# Side-chain swaps in a minibinder against a DUF72 protein

The target is a DUF72 domain-containing protein from Bacteroidota.

Target sequence: MKVERKIHIGTSGWSYKHWKGIFYPENVKPAEYLTFYARHFHVSELNNSFYKLPSREIVAKWLDMVPRDFIFCPKMSRYLSHLKKLRDPQEPLDRFFNIFQPFADRLGPILIQLPANSRFHAEVAGRFYEETDRYEGFRFALEVRHPSWFSEESIVLMRKHGITLVFSQADQFPYHEEITAKDIYLRFHGPTSLYSSSYPDDVLEDYAEKLSTWAEDGHQVWAFFNNDVGGHALDNARRLQEMVDVREPVPG

Starting binder sequence: MSFYDYFEEVSAKYMKIVKENDDPEVVMAKLRALIAKVRANPKFGKEADDIYDDLKNDAEERLQ

Here is the predicted structure of the unmutated complex.
């Protein structure tokens, strides 16, 4: 009997120079990093698309370097999320999906991360979510940095359109655990120092319990470590996976 | 060239600056030089303040 994977743990990208000698052996060149990474993880956020959309040929190449069950969660262009703040979304969405539409069955939720100065405005958010509805078969996860997005009105609107509220962990960021869709999406930015601090085991154990409970409740759960400095993201992701693995019942 | 395409070019240059430099003062100096070139662009120069605000905020998060 084949059991569908419910919990997806990885990192925010794979191609970091400072992982050489820590995770990547000295003899593995950057062009081979993804192949090596995919031996250890089955999922990664694809963050290059945040700054510049890859070509279809490049995406196809990445997908050829990994097993068929490997999943990318692409990050939406900063043009849409940071410059336009979700306004006038047609062009950036069309450009993004012209690249990614052919690969839909290899993708998890699309991450949209907003800057701290992006406040919730119901008309702007509602019009944006209506545009995302046009892209059937794709799921969206919204990461916010301003607490106005945690209002009841904002949450109701996210639920109406099936938008996942990202649980974004860092001491410096507003944090709110509200389940809004079938997908649950977590980002771990380092508990104390952004991108450069490590999660202690007791914190990871608390999350392992939550992830396991959410998976048992029927959710698809996505967890990405963005604390890449010092290789912490790799160690924390592996450790969390181990803690989750001992909690999952054996299929069958 | 559309503004979307231009913004991607500027963002790619910014990413190169961040990837190649660890010193916050060097990154910010190179960012300001990049924005000066954006400001001088006859077609898109009026967008320079918005682009700077976006990239400056990103750089400050990275360089904490």
């Amino acid at each position: 009997m084949k059991v569908e994977r419910k919990i997806h743990i990885g990192t925010s990208g794979w191609s970091y120079k400072h992982w050489k000698g820590i995770f990547y052996p000295e003899n593995v060149k950057p062009a081979e990093y993804l192949t090596f990474y995919a031996r250890h993880f089955h999922v990664s956020e694809l963050n290059n698309s945040f700054y510049k959309l890859p070509s279809r040929e490049i995406v196809a190449k990445w997908l050829d370097m990994v097993p068929r069950d490997f999943i990318f969660c692409p990050k939406m262009s900063r043009y849409l999320s940071h410059l336009k703040k979700l306004r006038d979304p047609q062009e950036p969405l069309d450009r993004f999906f012209n690249i990614f539409q052919p690969f839909a069955d290899r993708l998890g939720p699309i991450l949209i991360q907003l800057p701290a100065n992006s406040r919730f405005h119901a008309e702007v958010a509602g019009r944006f979510y209506e545009e995302t509805d046009r892209y059937e078969g794709f799921r969206f996860a919204l990461e916010v940095r301003h607490p106005s997005w945690f209002s009841e009105e904002s949450i109701v609107l996210m639920r109406k359109h099936g938008i996942t509220l990202v649980f974004s962990q860092a001491d410096q960021f507003p944090y709110h655990e509200e389940i809004t869709a079938k997908d649950i999406y977590l980002r771990f930015h380092g508990p104390t120092s952004l991108y450069s601090s490590s999660y202690p085991d007791d914190v990871l154990e608390d999350y392992a319990e939550k992830l396991s409970t959410w998976a048992e409740d029927g959710h698809q759960v996505w967890a990405f470590f963005n604390n890449d400095v010092g290789g912490h993201a790799l160690d924390n992701a592996r450790r969390l996976q181990e803690m989750v693995d001992v909690r999952e019942p054996v299929p069958g | 060239m559309s503004f979307y395409d231009y913004f991607e070019e500027v963002s790619a240059k910014y990413m190169k600056i961040v990837k190649e430099n660890d010193d916050p003062e060097v990154v910010m100096a190179k960012l300001r030089a990049l924005i000066a070139k954006v400001r001088a662009n006859p077609k898109f120069g009026k967008e320079a303040d918005d682009i700077y605000d976006d990239l400056k905020n990103d750089a400050e998060e990275r360089l904490q």

All structures and outcomes here are computed, and none has been confirmed by experiment.

## F7Y+I51L

The binder's F7, in helix 1, rests against the target's R78, Y79 and L83, while I51, in helix 3, grazes L83. What happens when the ring gains a hydroxyl and the isoleucine becomes leucine?

Prediction: The mutant ranks about level with the start and is set aside. Y7 adds a hydrogen bond to the backbone of target Y79, and L51 settles against L83. However, binder S2 and D5 lose their links to target R95, which may offset the gains.

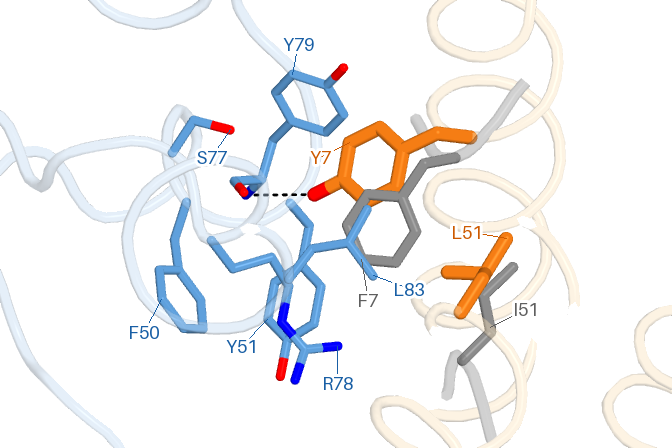
F7Y+I51L near target R78, Y79 and L83, with old side chains in gray, new ones in orange and target residues in blue. Only one of the repeated predictions is pictured each time, with dashes for its possible hydrogen bonds; the text goes by what most predictions agree on, which may be fewer bonds.

## E8I

In helix 1, binder E8 lies against target K52 and hydrogen-bonds to the backbone of L53. How does a nonpolar isoleucine compare?

Prediction: The calculation favors the swap, making this the best design so far. I8 only brushes target Y51 and K52, but binder Y4 now contacts L53 and bonds to its backbone. That rearrangement may explain the gain, which comes even though binder D5 and D58 lose their salt bridges.

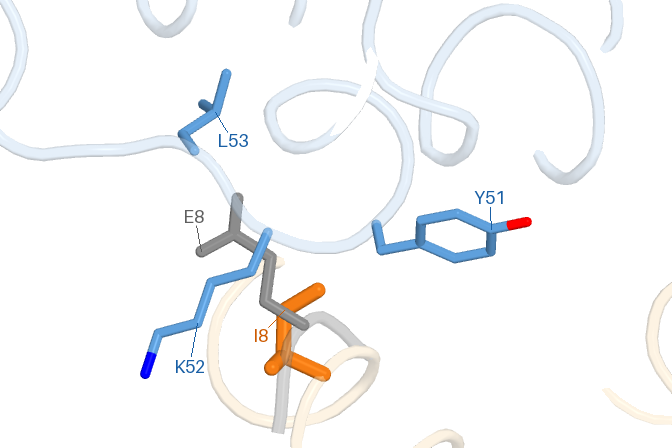
E8I beside target Y51, K52 and L53.

## F3L

Binder F3, early in helix 1, contacts target Y79 and L83. Does it matter if a smaller leucine replaces the ring?

Prediction: The ranking is essentially unchanged, and the swap is not kept. L3 touches Y79 but no longer L83, suggesting that this position needs neither an aromatic ring nor that second contact.

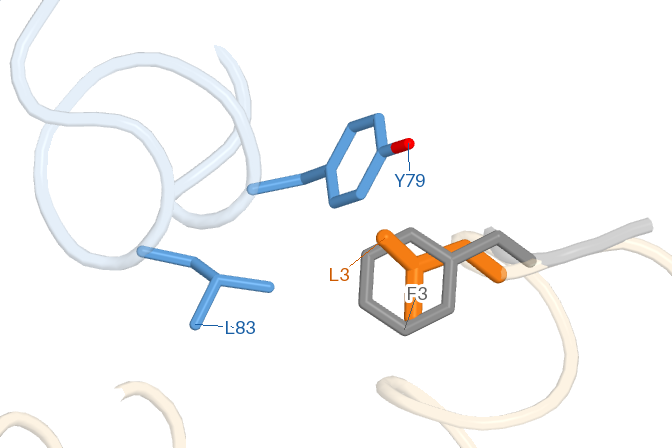
F3L with target Y79 and L83.

## D54V

On helix 3, binder D54 forms a salt bridge with target R78 and sits against H82 and L83. What follows from trading its charge for valine's two methyl groups?

Prediction: This mutant outperforms in silico and becomes the best design so far. V54 fits against all three target residues, and binder D58 regains its salt bridge to R78. The patch probably suits a nonpolar side chain, with the charge pairing left to the aspartate one turn away.

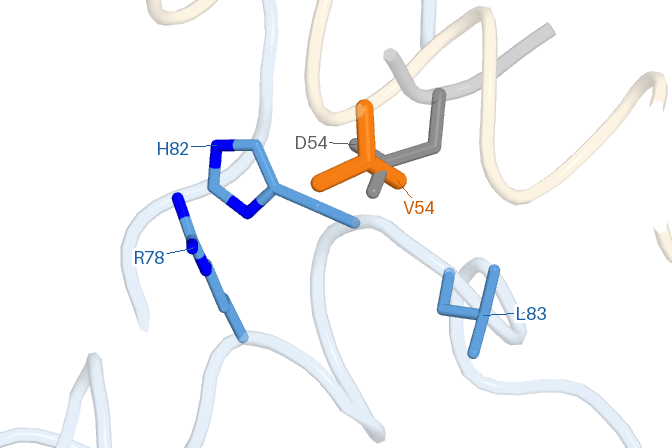
D54V among target R78, H82 and L83.

## F3M+E47D

Binder F3 still touches target Y79 and L83, whereas E47, in helix 3, has no stable contact with the target. How do a flexible methionine and a shorter acid fare together?

Prediction: The pair ranks better and is carried forward, joining E8I+D54V. M3 contacts only Y79, D47 remains without a partner, and binder S11 gains a hydrogen bond to target R78. That bond may contribute, but neither swap can be credited alone.

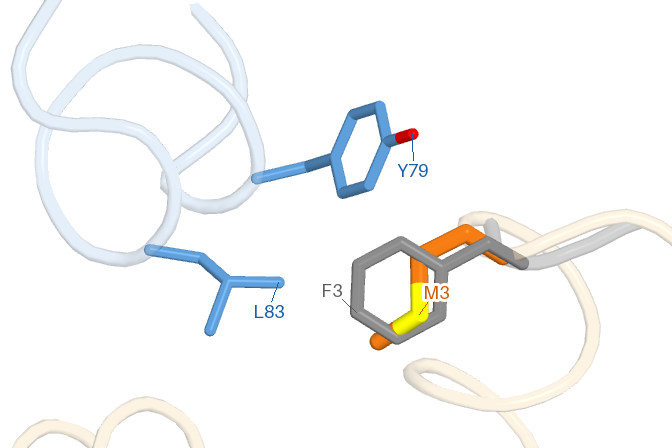
F3M next to target Y79 and L83.

## F7R

The ring of binder F7 lies against target R78, Y79 and L83. What does a long, positively charged arginine do in its place?

Prediction: It is strongly disfavored by the calculation, so F7 stays. The binder adopts a different pose, in which R7 has no lasting target contact. A likely reason is that arginine gives up the ring's nonpolar fit and would bring a like charge toward R78.

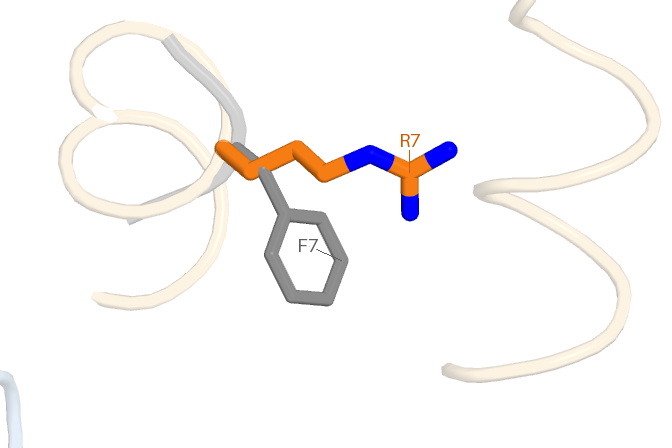
F7R, with the previous binder superimposed on the new pose and no target residue near enough to draw.

## Y4F+F7E

In helix 1, binder Y4 touches target L53, Y79 and R95 and bonds to the L53 backbone, while F7 meets R78, Y79 and L83. What if the first loses its hydroxyl and the second becomes an acid?

Prediction: The mutant ranks far worse and is dropped. F4 keeps its neighbors and adds target P92 but lacks the backbone bond, and E7 loses contact with R78. New polar links from binder S2 and D5 to target R95 do not compensate. The missing hydroxyl, a charge against nonpolar L83, or both could be responsible.

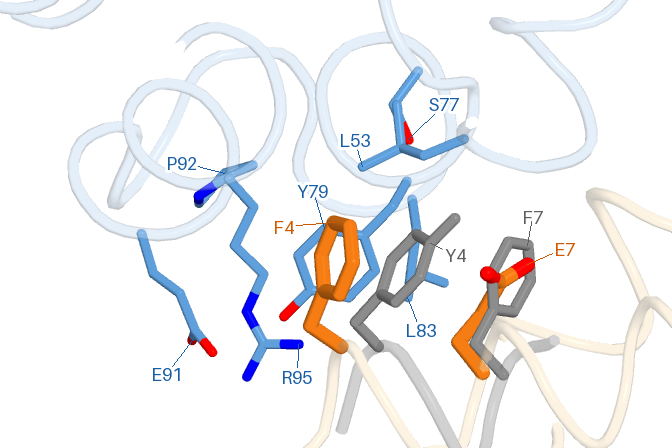
Y4F+F7E with target L53, Y79, L83, P92 and R95.

## Y4R

Here binder Y4, with its bond to the target's L53 backbone and its contacts with Y79 and R95, changes alone. How does arginine, another hydrogen-bond donor, perform?

Prediction: It underperforms in silico by a wide margin, and Y4 is retained. R4 still reaches Y79 and R95 but loses L53, while binder M3 and I8 also lose their contacts. Repulsion from nearby R95 probably adds to the cost of the missing bond.

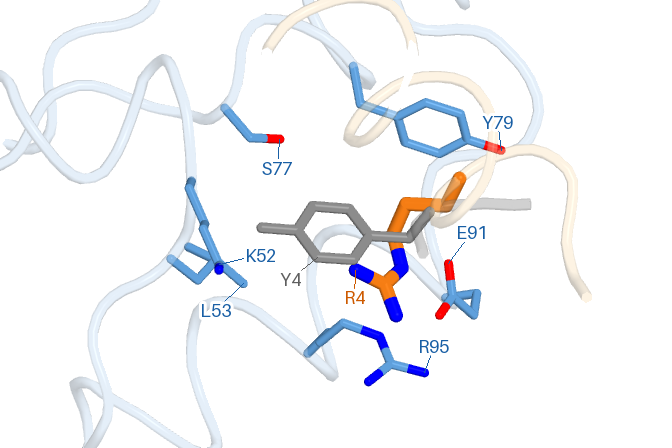
Y4R near target L53, Y79 and R95.

## F7A+D53P

Binder F7 covers target R78, Y79 and L83, and D53, in helix 3, makes a salt bridge with target K85 and a hydrogen bond with N117. What comes of placing alanine and proline at these positions?

Prediction: The pair is computed to be highly unfavorable and is discarded. The binder cannot be placed reliably on the target, so no new contacts can be read. Alanine removes the ring, and proline both removes the charge and tends to disrupt helices, so either swap could be at fault.

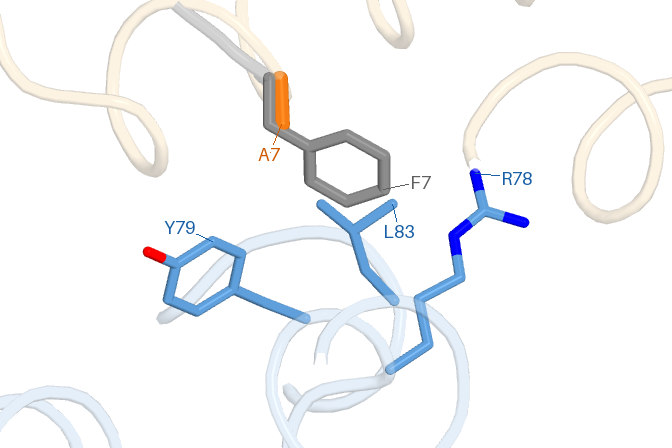
F7A with target R78, Y79 and L83.

## R62V

Near the end of helix 3, binder R62 makes only glancing contact with target Y51. Does a short, branched valine change anything?

Prediction: The mutant ranks worse than the best design so far and is not kept. V62 has no steady partner, and binder D53 loses its links to target K85 and N117. The effect may be indirect, transmitted along the helix.

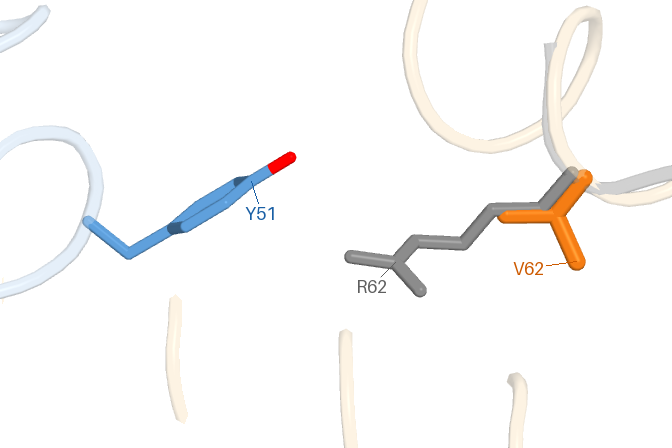
R62V near target Y51.

## S11N+D50N

Binder S11, in helix 1, hydrogen-bonds to target R78, and D50, in helix 3, just reaches L83. What is the effect of asparagine at both sites?

Prediction: The calculation disfavors the pair, so neither swap is adopted. N11 still bonds to R78, and N50 still skims L83. The contacts do not explain the decline.

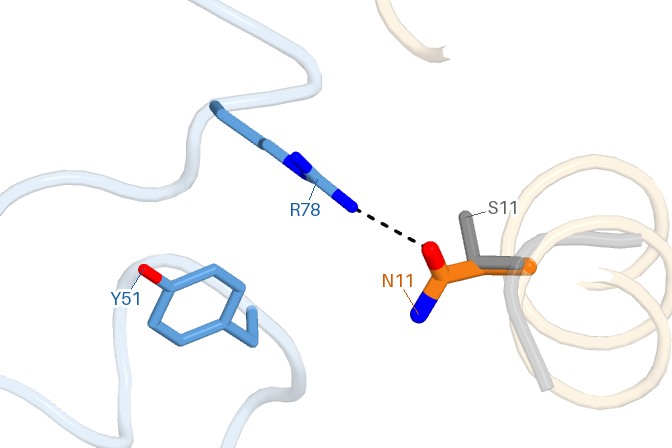
S11N beside target Y51 and R78.

## M3V+I8G

In helix 1, binder M3 leans on target Y79 and I8 on target K52. How does the design respond when both shrink?

Prediction: It underperforms in silico, and M3 and I8 remain. V3 keeps Y79, but G8 makes no stable contact and binder Y4 loses its bond to the target's L53 backbone. Glycine may loosen the helix that positions Y4, though its effect cannot be separated from valine's.

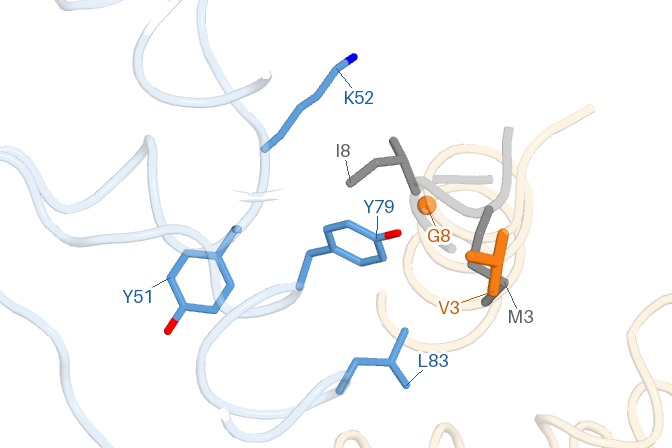
M3V+I8G with target Y51, K52, Y79 and L83.

## R62F

Binder R62 only skirts the ring of target Y51. What happens with phenylalanine, itself aromatic, at this position?

Prediction: The swap is computed to be unfavorable and is left out. F62 does rest against Y51, so an added contact need not improve a design. Arginine may supply something the ring cannot, such as charge or compatibility with water.

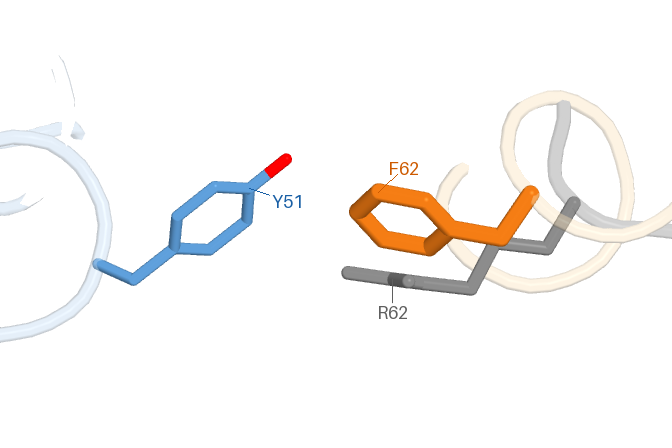
R62F beside target Y51.

## L55G

Binder L55, in helix 3, lightly touches target R78. What results from removing its side chain?

Prediction: The mutant ranks worse, so L55 stays. G55 has no persistent target contact, and binder S11 loses its hydrogen bond to R78. Leucine plausibly supports the binder's own helices in a way that flexible glycine cannot.

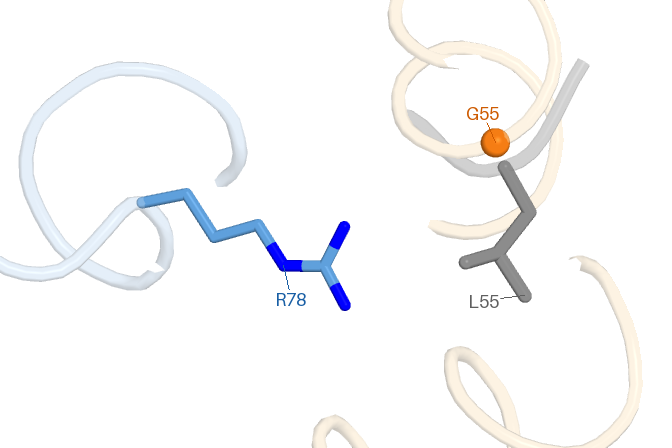
L55G near target R78.

## R62W

Binder R62, at the fringe of target Y51, now becomes tryptophan. How does the largest aromatic side chain fare?

Prediction: It is disfavored by the calculation, and R62 is kept. W62 finds no steady hold on the target. Valine, phenylalanine and tryptophan all rank below arginine, hinting that this site prefers a polar side chain, although the contacts do not show why.

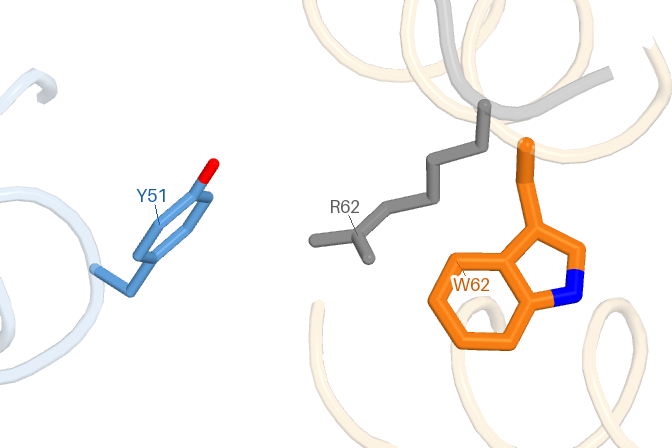
R62W with target Y51.

## What this target wants from a binder

The best design overall carries F3M+E8I+E47D+D54V. It ranks far better than the start, and its interface is predicted with confidence.

Final binder sequence: MSMYDYFIEVSAKYMKIVKENDDPEVVMAKLRALIAKVRANPKFGKDADDIYDVLKNDAEERLQ

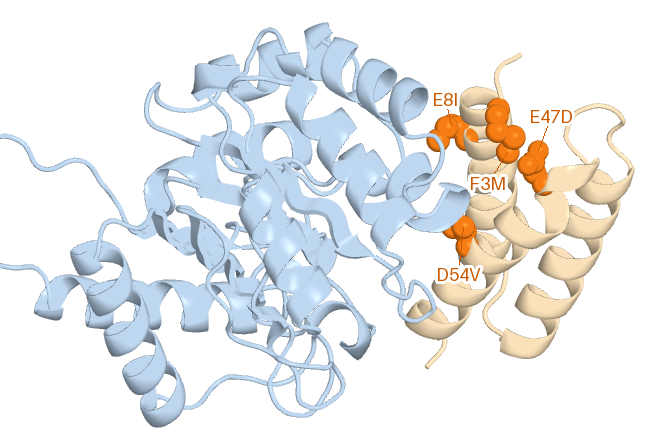
The final complex, with the target in pale blue, the binder in pale orange and side chains that differ from the start as orange spheres.

On binder helix 1, the predictions favor two aromatic anchors: F7 against target R78, Y79 and L83, and Y4 against L53, Y79 and R95, with a hydrogen bond to the L53 backbone. Isoleucine is preferred to glutamate at binder position 8, beside target K52, and S11 offers a hydrogen bond to target R78. Position 3 accommodates several nonpolar side chains against target Y79.

On helix 3, they favor a small nonpolar V54 against target R78, H82 and L83, flanked by two acids: D53 for target K85 and N117, and D58 for R78.

The calculations argue against arginine at binder positions 4 and 7, glycine at 55, and hydrophobic replacements for R62. Glutamate or alanine at 7, proline at 53, glycine at 8, and asparagine at 11 and 50 also look risky, though each appears only in a double mutant.